Editing a minibinder against a Spodoptera Tudor domain-containing protein

The target, a Tudor domain-containing protein from Spodoptera or possibly one domain of it: MAMLEPVEYHIGHEYRVVITHFTNPKNIYVRSAIYKDIRAIETPGRDAVHTPVNNQRIIYKSKTLGKLVRGRICRIREEENPTCDIFAIDYGCMDTGVKIKNIHPLNLKIPDSNCPGLAVHCQLHICEPKGDDFEPDIQEKMNLFFADGPAMMHVVNKTKDALVVEIMPLGSVYDLSHLLVLYDLTVFSKPRKVNQTYSSTKSKVTLVLNYKPKKLCVGDILLGKVVGGDSINNFYFSEISESDQSKENIDVSAYCKDKSTDHLNMVIGEPCAVEINRNCFERAIIKAVNDKEHTATLFLVDKGTNIESKFSCLKPVLDKEYYDVPMRAIHCLSIEEEVNGVPFKYFLSDSIKSQFKLTVVIRKLGDFPLKPNKIKILWVEK

The starting binder, a minibinder of 65 residues: MIGKRFEPFTIDVNGEEVAVFKYQKGKDKYLYISFYRGQRYAYNSNSPDLDLLVLQDFKEVFENL

Here is the predicted structure of the unmutated complex.
């Protein structure tokens, strides 16, 4: 009969493991794949457990796992019908309220029946929540990445309570931390190294042409109108200009008359010009692409509105001067959920329809296109 | 010319979260786009499975601005 010896996990080494339980990237339990079949040590003894004791190793029927497993008693609830909270030492889950009648002694006739727990606590290396905590459904989403069969685990470090690891799921070319970032579930806290065969390449990140937002400062007070948007967190404001509006306007058609229609990337964020009417062009950014219909949703950077247009109406512009004229629409969110007692959703719709004149103050600068400027509405006219 | 979009990546740039968008431009041709401090940055790749290198490259570029 083969003996079950505890695996000793060393920093810098790799191990084949089975993921036995997890709730989030900082609470993962694994068991070495060398333990192919542990059913022998999950066999209960014949004696009854009359008086459970904290930290006692026992066999119990786990509701979480649906079978008899080894456990450690963590808490005894001395109610009218006493129950125990039990940690499944070979898996890593907790079962609460286990009735005494469902607790059995270890079968000491089985070798290794009293060996230490085979599951080890792990935390993913440099894997952090996007906010204060991981999303409530992160466990369900993580479950999509696990295949049937062992994963490769690299031990990066140890804490007092856990291994700090990289886990490569079976059949994946990406580790679990990378998969979580790829699916927008987590963030890296530090840069990740990739296979050294790629490390000799120079940086290929390049700055590309794009529109410039209006230059704003915190505390700026602007008079204008809401010209577009769909929510308190995503609307557009256009300033009322006194500098003869034609002097600051760009003649978009001047950049489109002799241009071929080649080389436009059909991707989100790509700048282009769009023909909205015969010989009437607007500066735009692609917001969505419908490949089936050969249409795109375009954000008009000088109007603050979205339109749909055919690919044939889109033109690339390579002239730098086209991009040097700041976008007229100012991307905003409101810090206030109501305006004069009206919920912002309804205020926004009314403001666009009725062309209210607004006085706003810039409270925090954004980073277009992903982060709007935070504003406060000071005055509403009509 | 069809750009398929993958779920975006997020990188940490000196404590700030920055998104990196990935598009497939053709077989084994990828375009990564990021917006940082009012500027647009691109990485063109003719090789699959370089995501981690690309993300690190964006992070290093942005941290040294």
């Amino acid at each position: 009969m083969a003996m079950l010896e505890p695996v000793e996990y060393h920093i810098g080494h790799e191990y084949r493991v089975v993921i036995t339980h997890f709730t989030n990237p900082k609470n993962i339990y694994v068991r070495s794949a060398i333990y192919k079949d542990i059913r022998a040590i999950e066999t209960p003894g014949r004696d009854a457990v009359h008086t459970p004791v904290n930290n006692q190793r026992i066999i119990y029927k786990s509701k979480t796992l649906g079978k008899l497993v080894r456990g450690r008693i963590c808490r005894i609830r001395e109610e009218e019908n006493p129950t125990c909270d039990i940690f499944a030492i070979d898996y890593g889950c907790m079962d609460t309220g286990v009735k005494i009648k469902n607790i059995h002694p270890l079968n000491l006739k089985i070798p290794d029946s009293n060996c230490p727990g085979l599951a080890v606590h792990c935390q993913l290396h440099i894997c952090e929540p996007k906010g204060d905590d991981f999303e409530p459904d992160i466990q369900e989403k993580m479950n999509l990445f696990f295949a049937d069969g062992p994963a490769m685990m690299h031990v990066v470090n140890k804490t007092k309570d856990a291994l700090v690891v990289e886990i490569m799921p079976l059949g994946s070319v990406y580790d679990l931390s990378h998969l979580l970032v790829l699916y927008d579930l987590t963030v890296f806290s530090k840069p990740r190294k990739v296979n050294q065969t790629y490390s000799s390449t120079k940086s290929k990140v390049t700055l590309v042409l794009n529109y410039k937002p209006k230059k704003l400062c915190v505390g700026d007070i602007l008079l204008g109108k809401v010209v577009g948007g769909d929510s308190i967190n995503n609307f557009y404001f256009s300033e009322i200009s006194e500098s003869d509006q034609s002097k600051e306007n760009i003649d978009v058609s001047a950049y489109c008359k002799d241009k071929s229609t080649d080389h436009l990337n059909m991707v989100i964020g790509e700048p282009c010009a769009v023909e909205i009417n015969r010989n009437c062009f607007e500066r735009a950014i692609i917001k969505a692409v419908n490949d089936k219909e050969h249409t795109a949703t375009l954000f008009l950077v000088d109007k603050g509105t979205n339109i749909e247009s055919k690919f044939s109406c889109l033109k690339p512009v390579l002239d730098k001067e086209y991009y040097d004229v700041p976008m007229r629409a100012i991307h905003c969110l409101s810090i206030e959920e109501e305006v004069n007692g009206v919920p912002f959703k309804y205020f926004l719709s009314d403001s666009i329809k009725s062309q209210f004149k607004l006085t706003v103050v810039i409270r925090k600068l954004g980073d277009f296109p992903l982060k709007p400027n935070k504003i406060k509405i000071l005055w509403v006219e009509k | 010319m069809i750009g398929k979009r993958f779920e975006p990546f997020t990188i940490d740039v000196n404590g700030e979260e920055v998104a990196v968008f990935k598009y497939q431009k053709g077989k084994d041709k990828y375009l990564y786009i990021s917006f940082y401090r009012g500027q647009r940055y691109a990485y063109n790749s003719n090789s699959p499975d370089l995501d981690l290198l690309v993300l690190q490259d964006f992070k290093e570029v942005f941290e040294n601005l």

The starting site consisted mostly of target loops. The binder's fourth strand lay along the target's Lys204 to Val208, with binder Arg40 and Ala42 pairing backbone to backbone with target Val208 and Thr206. Its second and third strands met target Asn265, Val267, Ile268, Pro369 and Leu370, while its helix touched the area around target Ser203 and Val205.

All structures and binding outcomes here were computed from modelled interfaces, and none was measured. In each round, a script edited the best design so far, called the incumbent.

In round 1, the p.Glu7Asn variant was predicted to engage the target about as strongly as the incumbent did. Glu7, in a binder loop, had only grazed target Leu182. The shorter, neutral asparagine found no lasting partner, and the binder settled somewhat differently. So marginal a contact probably had little to contribute, and the edit was not kept.

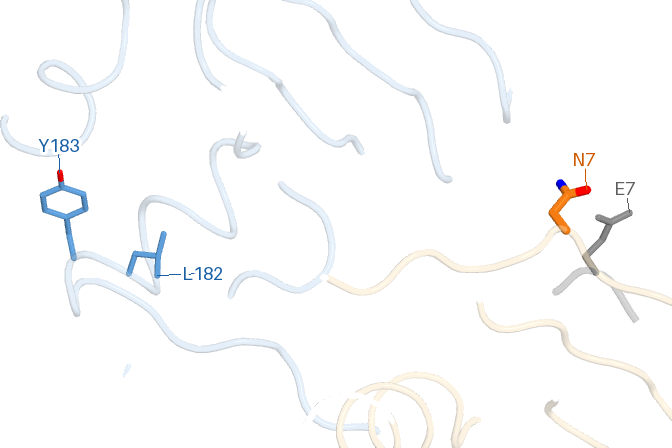
The p.Glu7Asn edit near target Leu182 and Tyr183, with the old side chain gray, the new one orange and target residues blue. Dashes in these pictures mark polar contacts in a single prediction; some don't hold up in repeat predictions, and the text doesn't count them.

In round 2, p.Leu52Pro/p.Leu53Glu/p.Gln56Asn was modelled as a weaker binder than the incumbent. None of these helix residues had held a steady contact with the target, and the variant could not be placed reliably, so the contacts did not explain the loss. Proline lacks a backbone NH and may have disturbed the helix, while glutamate put a charge where a hydrophobic side chain had been. The incumbent stayed.

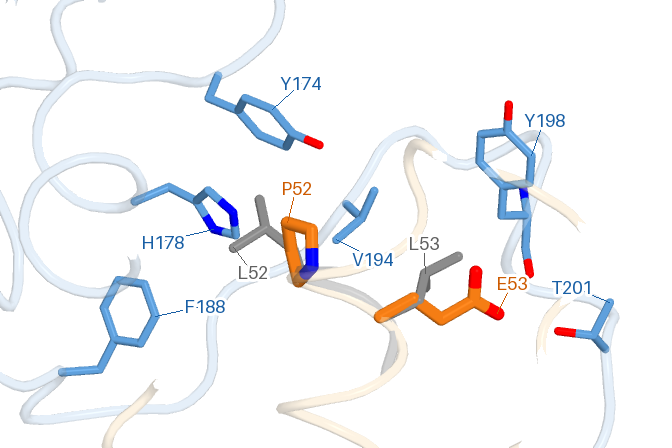
An overlay of p.Leu52Pro/p.Leu53Glu, with target Tyr174, His178, Phe188 and Tyr198 among the residues drawn.

In round 3, p.Phe35Tyr appeared beneficial to predicted binding. On the binder's third strand, Phe35 had rested against target Pro369, and tyrosine reached both Pro369 and Leu370. The binder moved, and its Arg5 stopped packing against target Ile268. Aromatic rings stack well on proline, and the slightly longer side chain seemed to cover this hydrophobic patch more fully, with no hydrogen bond seen for its hydroxyl. The variant became the incumbent.

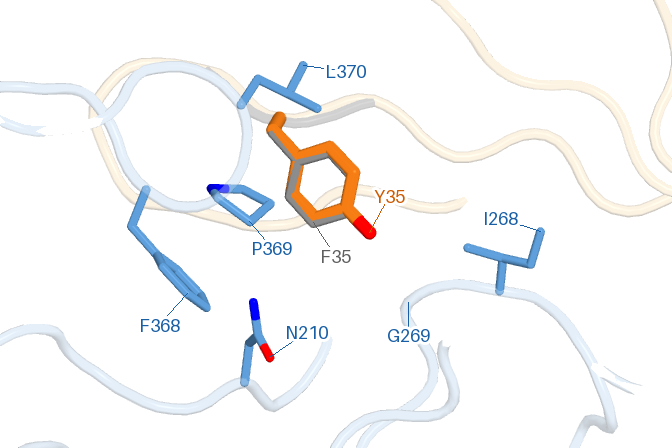
An overlay of p.Phe35Tyr beside target Phe368, Pro369 and Leu370.

With p.Phe21Leu/p.Arg40Leu in round 4, the binder ranked far below the incumbent in predicted binding. Binder Phe21, on the second strand, had leaned on target Leu370. Binder Arg40 had paired with the backbone of target Val208, lain against Val208 and Asn210, and formed a salt bridge with Glu270. No dependable pose emerged for the variant. Leucine could supply neither the ring nor the positive charge, and either loss might have been responsible. Both edits were dropped.

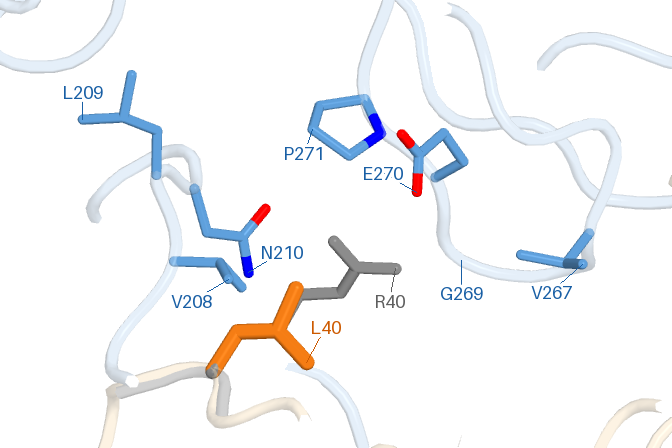
An overlay of p.Arg40Leu near target Val208, Asn210 and Glu270.

After p.Phe21Leu/p.Leu53Ile/p.Phe58Met in round 5, the binder showed a computed loss in affinity relative to the incumbent. Binder Phe21 again gave up the ring that had met target Leu370. In the helix, Phe58 had packed against target Val205, whereas Leu53 had no regular partner. The variant's position on the target was uncertain. All the replacements were hydrophobic, which suggested that shape mattered as well as greasiness, though the blame could not be divided. None was retained.

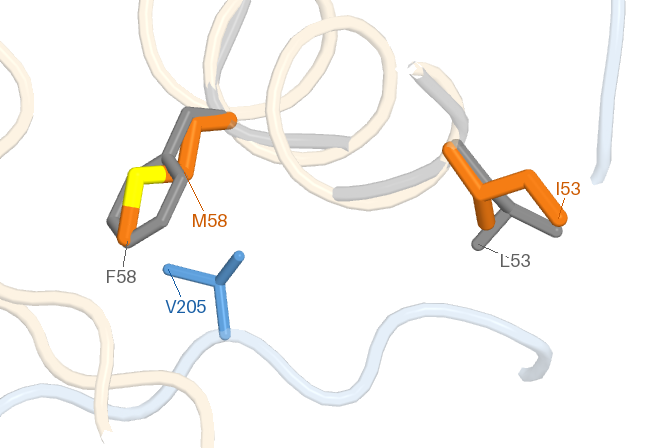
An overlay of p.Leu53Ile/p.Phe58Met, with target Val205.

For predicted binding, round 6's p.Lys25Arg/p.Tyr35Asp/p.Arg40Ile was strongly detrimental. Binder Lys25, on the second strand, had hydrogen-bonded to target Asn265, a role arginine might in principle fill. The other changes were harsher: aspartate put a small, charged group where the ring had covered target Pro369 and Leu370, and isoleucine could not form a salt bridge with target Glu270. With no trustworthy pose, these remained plausible causes only. The incumbent was unchanged.

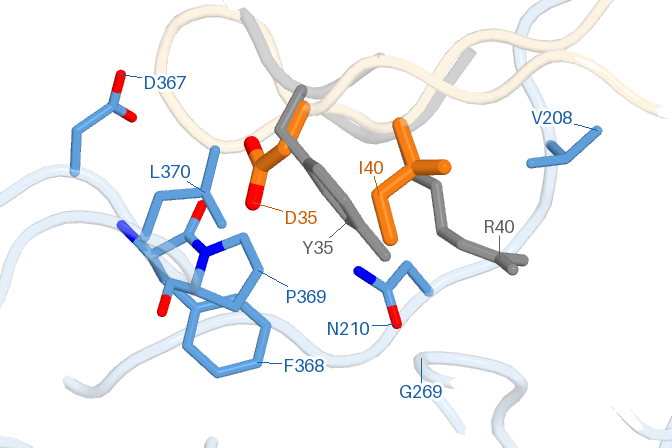
An overlay of p.Tyr35Asp/p.Arg40Ile near target Val208, Asn210, Pro369 and Leu370.

In round 7, the p.Tyr23Gln/p.Arg40Lys/p.Tyr41Lys variant was predicted to engage the target far less strongly than the incumbent did. Binder Tyr23 had covered target Val267 and Ile268 and hydrogen-bonded to the Ile268 backbone, and binder Tyr41 had lain along target Val205, Thr206 and Leu207. The variant found no convincing placement. Keeping a positive charge at position 40 did not rescue it, perhaps because lysine lacks arginine's reach and flat guanidinium group, or because polar side chains had replaced rings on largely hydrophobic surfaces. It was discarded.

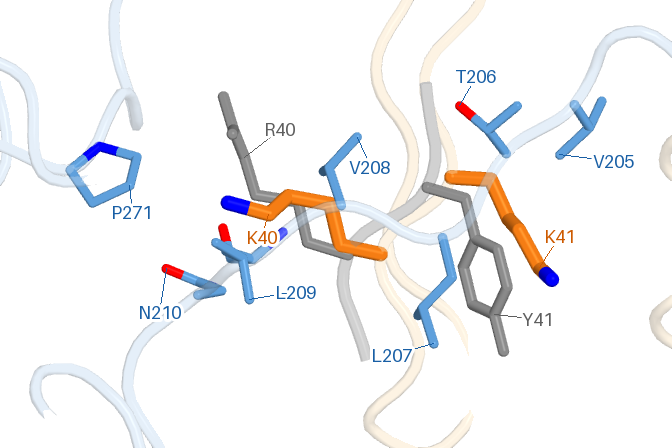
An overlay of p.Arg40Lys/p.Tyr41Lys along target Val205 to Asn210.

In round 8, p.Ser47Asp/p.Gln56Ala was modelled as about as effective a binder as the incumbent. Neither the binder's loop position 47 nor its helix position 56 contacted the target consistently, before or after. The pose changed and brought binder Leu53 against target Tyr198, without evident benefit. The edits were not carried forward.

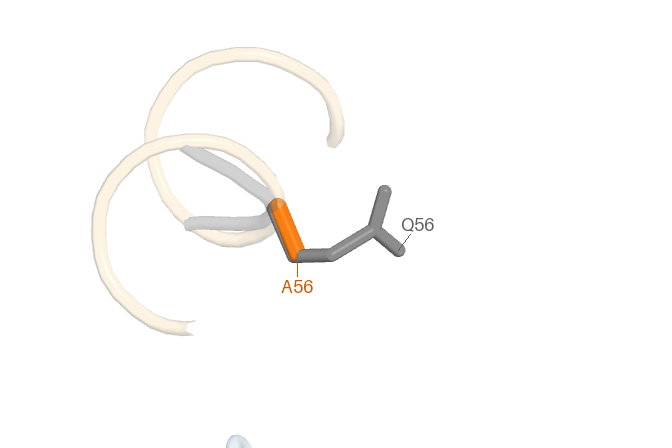
An overlay of p.Gln56Ala, with no target residue close enough to be drawn.

In round 9, p.Glu63Arg appeared inconsequential for predicted binding. It reversed a charge near the end of the binder's helix, but neither side chain had a stable target partner, although the binder shifted. The charge presumably mattered little in this arrangement, and the incumbent stood.

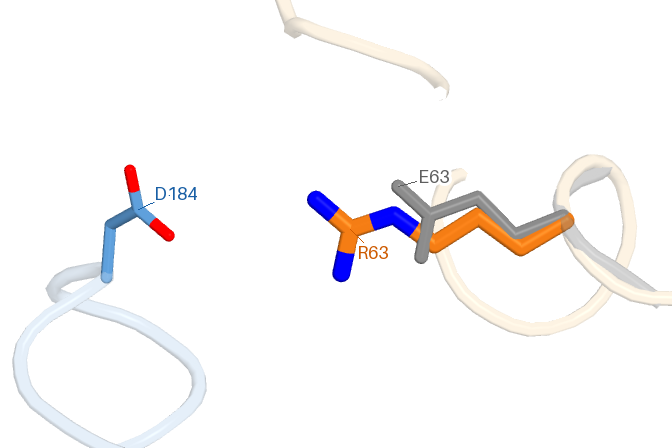
An overlay of p.Glu63Arg near target Asp184.

With p.Tyr35Ser in round 10, the binder fell far below the incumbent in predicted binding. The binder's tyrosine had spanned target Pro369 and Leu370, and with serine the complex could no longer be modelled with confidence. This lone edit kept a hydroxyl but removed the ring. Together with the phenylalanine and aspartate results, it implied that the patch needed a broad aromatic surface. Tyr35 was retained.

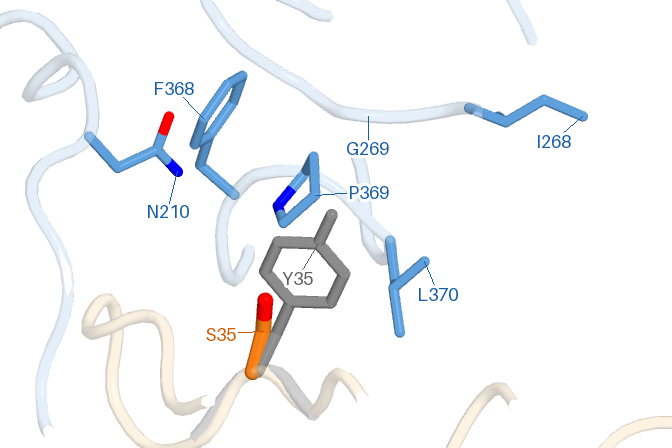
An overlay of p.Tyr35Ser beside target Phe368, Pro369 and Leu370.

After p.Lys25Glu/p.Arg37Lys in round 11, the binder's computed affinity was lower than the incumbent's. Binder Lys25 had donated a hydrogen bond to target Asn265, whereas glutamate merely brushed Asn265 and Val267 in an altered pose. At binder loop position 37, arginine and lysine both made only faint contact with target Asp367. The lost hydrogen bond was the likelier cause, though it was not tested alone. Neither edit was kept.

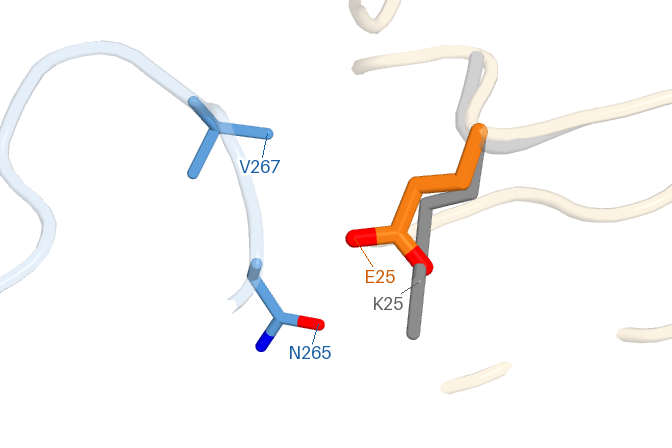
An overlay of p.Lys25Glu beside target Asn265 and Val267.

For predicted binding, round 12's p.Phe21Val/p.Asp57Phe/p.Glu60Phe was strongly detrimental. Asp57, in the binder's helix, had hydrogen-bonded to target Ser203 and the Lys204 backbone while packing against Ser203 and Val205. Phenylalanine could make neither bond and may have been too bulky there. Valine also shortened the binder side chain that had reached target Leu370, while binder Glu60 had no persistent contact to lose. No reliable pose was available to separate these effects, and the variant was set aside.

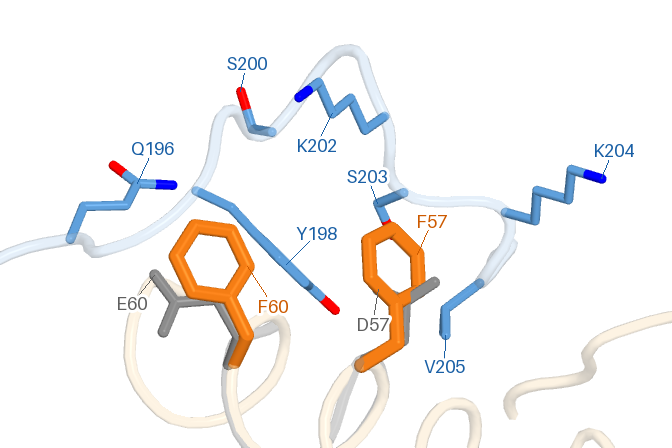
An overlay of p.Asp57Phe/p.Glu60Phe, with target Tyr198, Ser203, Lys204 and Val205 among the residues drawn.

In round 13, the p.Asn14Tyr/p.Tyr23Phe/p.Gln39Asp variant was predicted to engage the target more strongly than the incumbent did. On the binder's fourth strand, Asp39 kept glutamine's packing against target Leu207 and added a salt bridge with target Lys212. Binder Phe23 stayed on target Val267 but lost the packing and hydrogen bond that tyrosine had made with Ile268. Binder loop position 14 had no steady contact in either form, and the pose moved. The new charge pair was a plausible source of the gain, though it was not isolated. All three edits entered the incumbent.

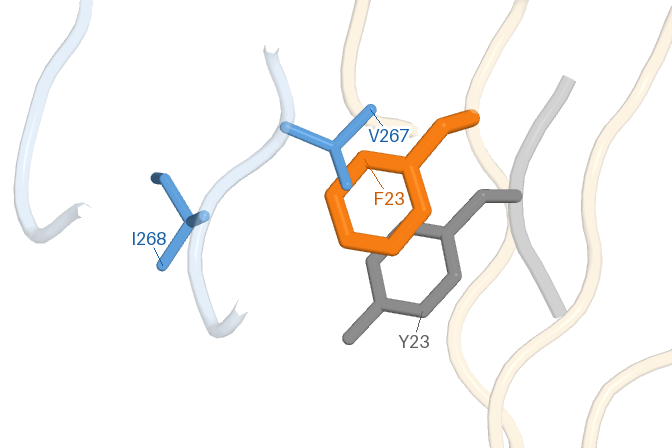
The p.Tyr23Phe edit beside target Val267 and Ile268.

In round 14, p.Gln56Ala/p.Glu63Arg was modelled as a far stronger binder than the incumbent. Both helix positions had lacked steady contacts. Now Ala56 lightly touched target Tyr174, Leu179, Leu182 and Tyr183, and Arg63 grazed target Leu182. Larger changes came elsewhere as the binder repositioned: its Asp49 formed a salt bridge with target Lys204, its Leu50 met target Phe145 and its Leu52 met target Leu144, while its Tyr43 left target Val205.

The small alanine may have let the helix settle against this hydrophobic surface. Yet p.Gln56Ala had made no predicted difference alongside p.Ser47Asp in round 8, nor had p.Glu63Arg in round 9. The benefit therefore seemed to depend on their pairing, on the round 13 edits, or on both. This variant became the incumbent.

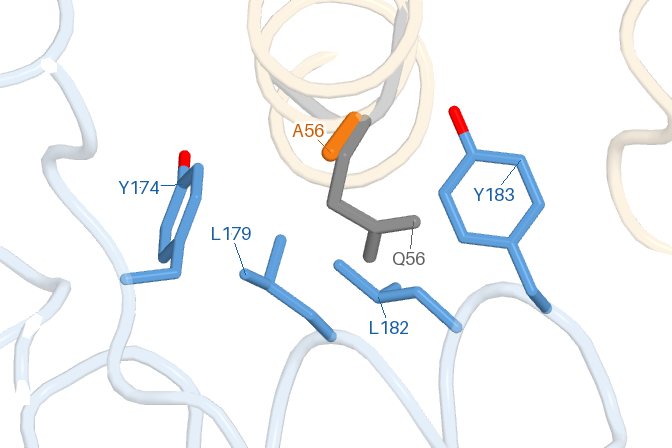
An overlay of p.Gln56Ala near target Tyr174, Leu179, Leu182 and Tyr183.

In round 15, p.Arg5Glu/p.Asp57Asn appeared detrimental to predicted binding. In a binder loop, Glu5 packed against target Ile268, which arginine had hardly reached. Binder Asn57 still lay against target Tyr174 and hydrogen-bonded to Ser203, but lost aspartate's bonds to Tyr174 and the Lys204 backbone, along with its packing on Ser203 and Val205. Binder Asp49 lost its salt bridge with target Lys204, and binder Glu60 its hydrogen bond with target His178. New packing of binder Tyr43 and Ala56 on target Val205 and Tyr183, respectively, did not compensate. An amide accepts hydrogen bonds less well than a carboxylate, which may explain the loss, although p.Arg5Glu could have contributed. The edits were not kept.

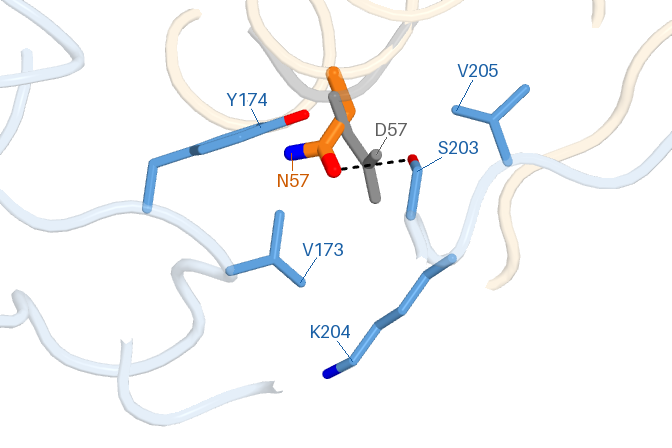
The p.Asp57Asn edit among target Tyr174, Ser203, Lys204 and Val205.

The best design overall came from round 14 and carried p.Asn14Tyr/p.Tyr23Phe/p.Phe35Tyr/p.Gln39Asp/p.Gln56Ala/p.Glu63Arg. It was predicted to bind far better than the starting design, with a confidently modelled interface.

Its sequence: MIGKRFEPFTIDVYGEEVAVFKFQKGKDKYLYISYYRGDRYAYNSNSPDLDLLVLADFKEVFRNL

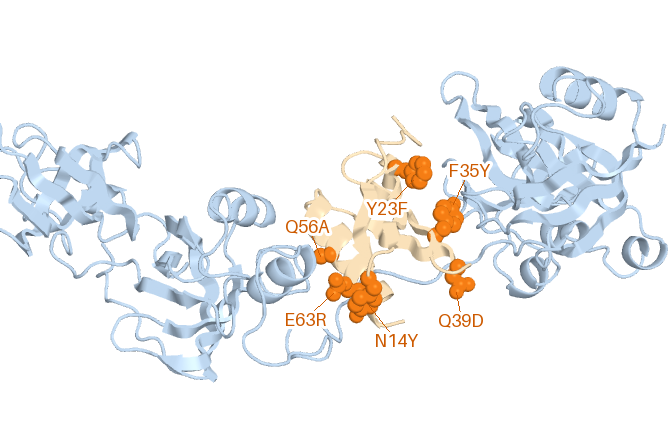
The whole final complex, with the target pale blue, the binder pale orange and the side chains that differ from the start as orange spheres.

The predictions favored a binder strand paired with target Thr206 and Val208, carrying Asp39 for target Lys212, Arg40 for target Glu270 and an aromatic Tyr41 over target Val205 and Leu207. They favored a ring at binder position 35, preferably tyrosine, on target Pro369 and Leu370, the clearest preference because single edits established it. With less certainty, they supported binder Phe21 on target Leu370, a ring at binder position 23 on target Val267, and binder Lys25 bonding to target Asn265.

In and around the helix, the favored design placed binder Leu50, Leu52 and Leu53 against the target surface that includes Leu144, Phe145, Leu179 and Tyr183, with the small Ala56 accompanied by Arg63. Binder Phe58 and Val61 covered target Val205, while the carboxylates of binder Asp49, Asp57 and Glu60 engaged target Lys204, Tyr174, Ser203 and His178. The predictions argued against a small polar residue at binder position 35. From combined edits only, they also argued against replacing the binder's Arg40 or Asp57, stripping the rings from positions 21, 23, 41 or 58, reversing the charge at 25, or putting proline into the helix.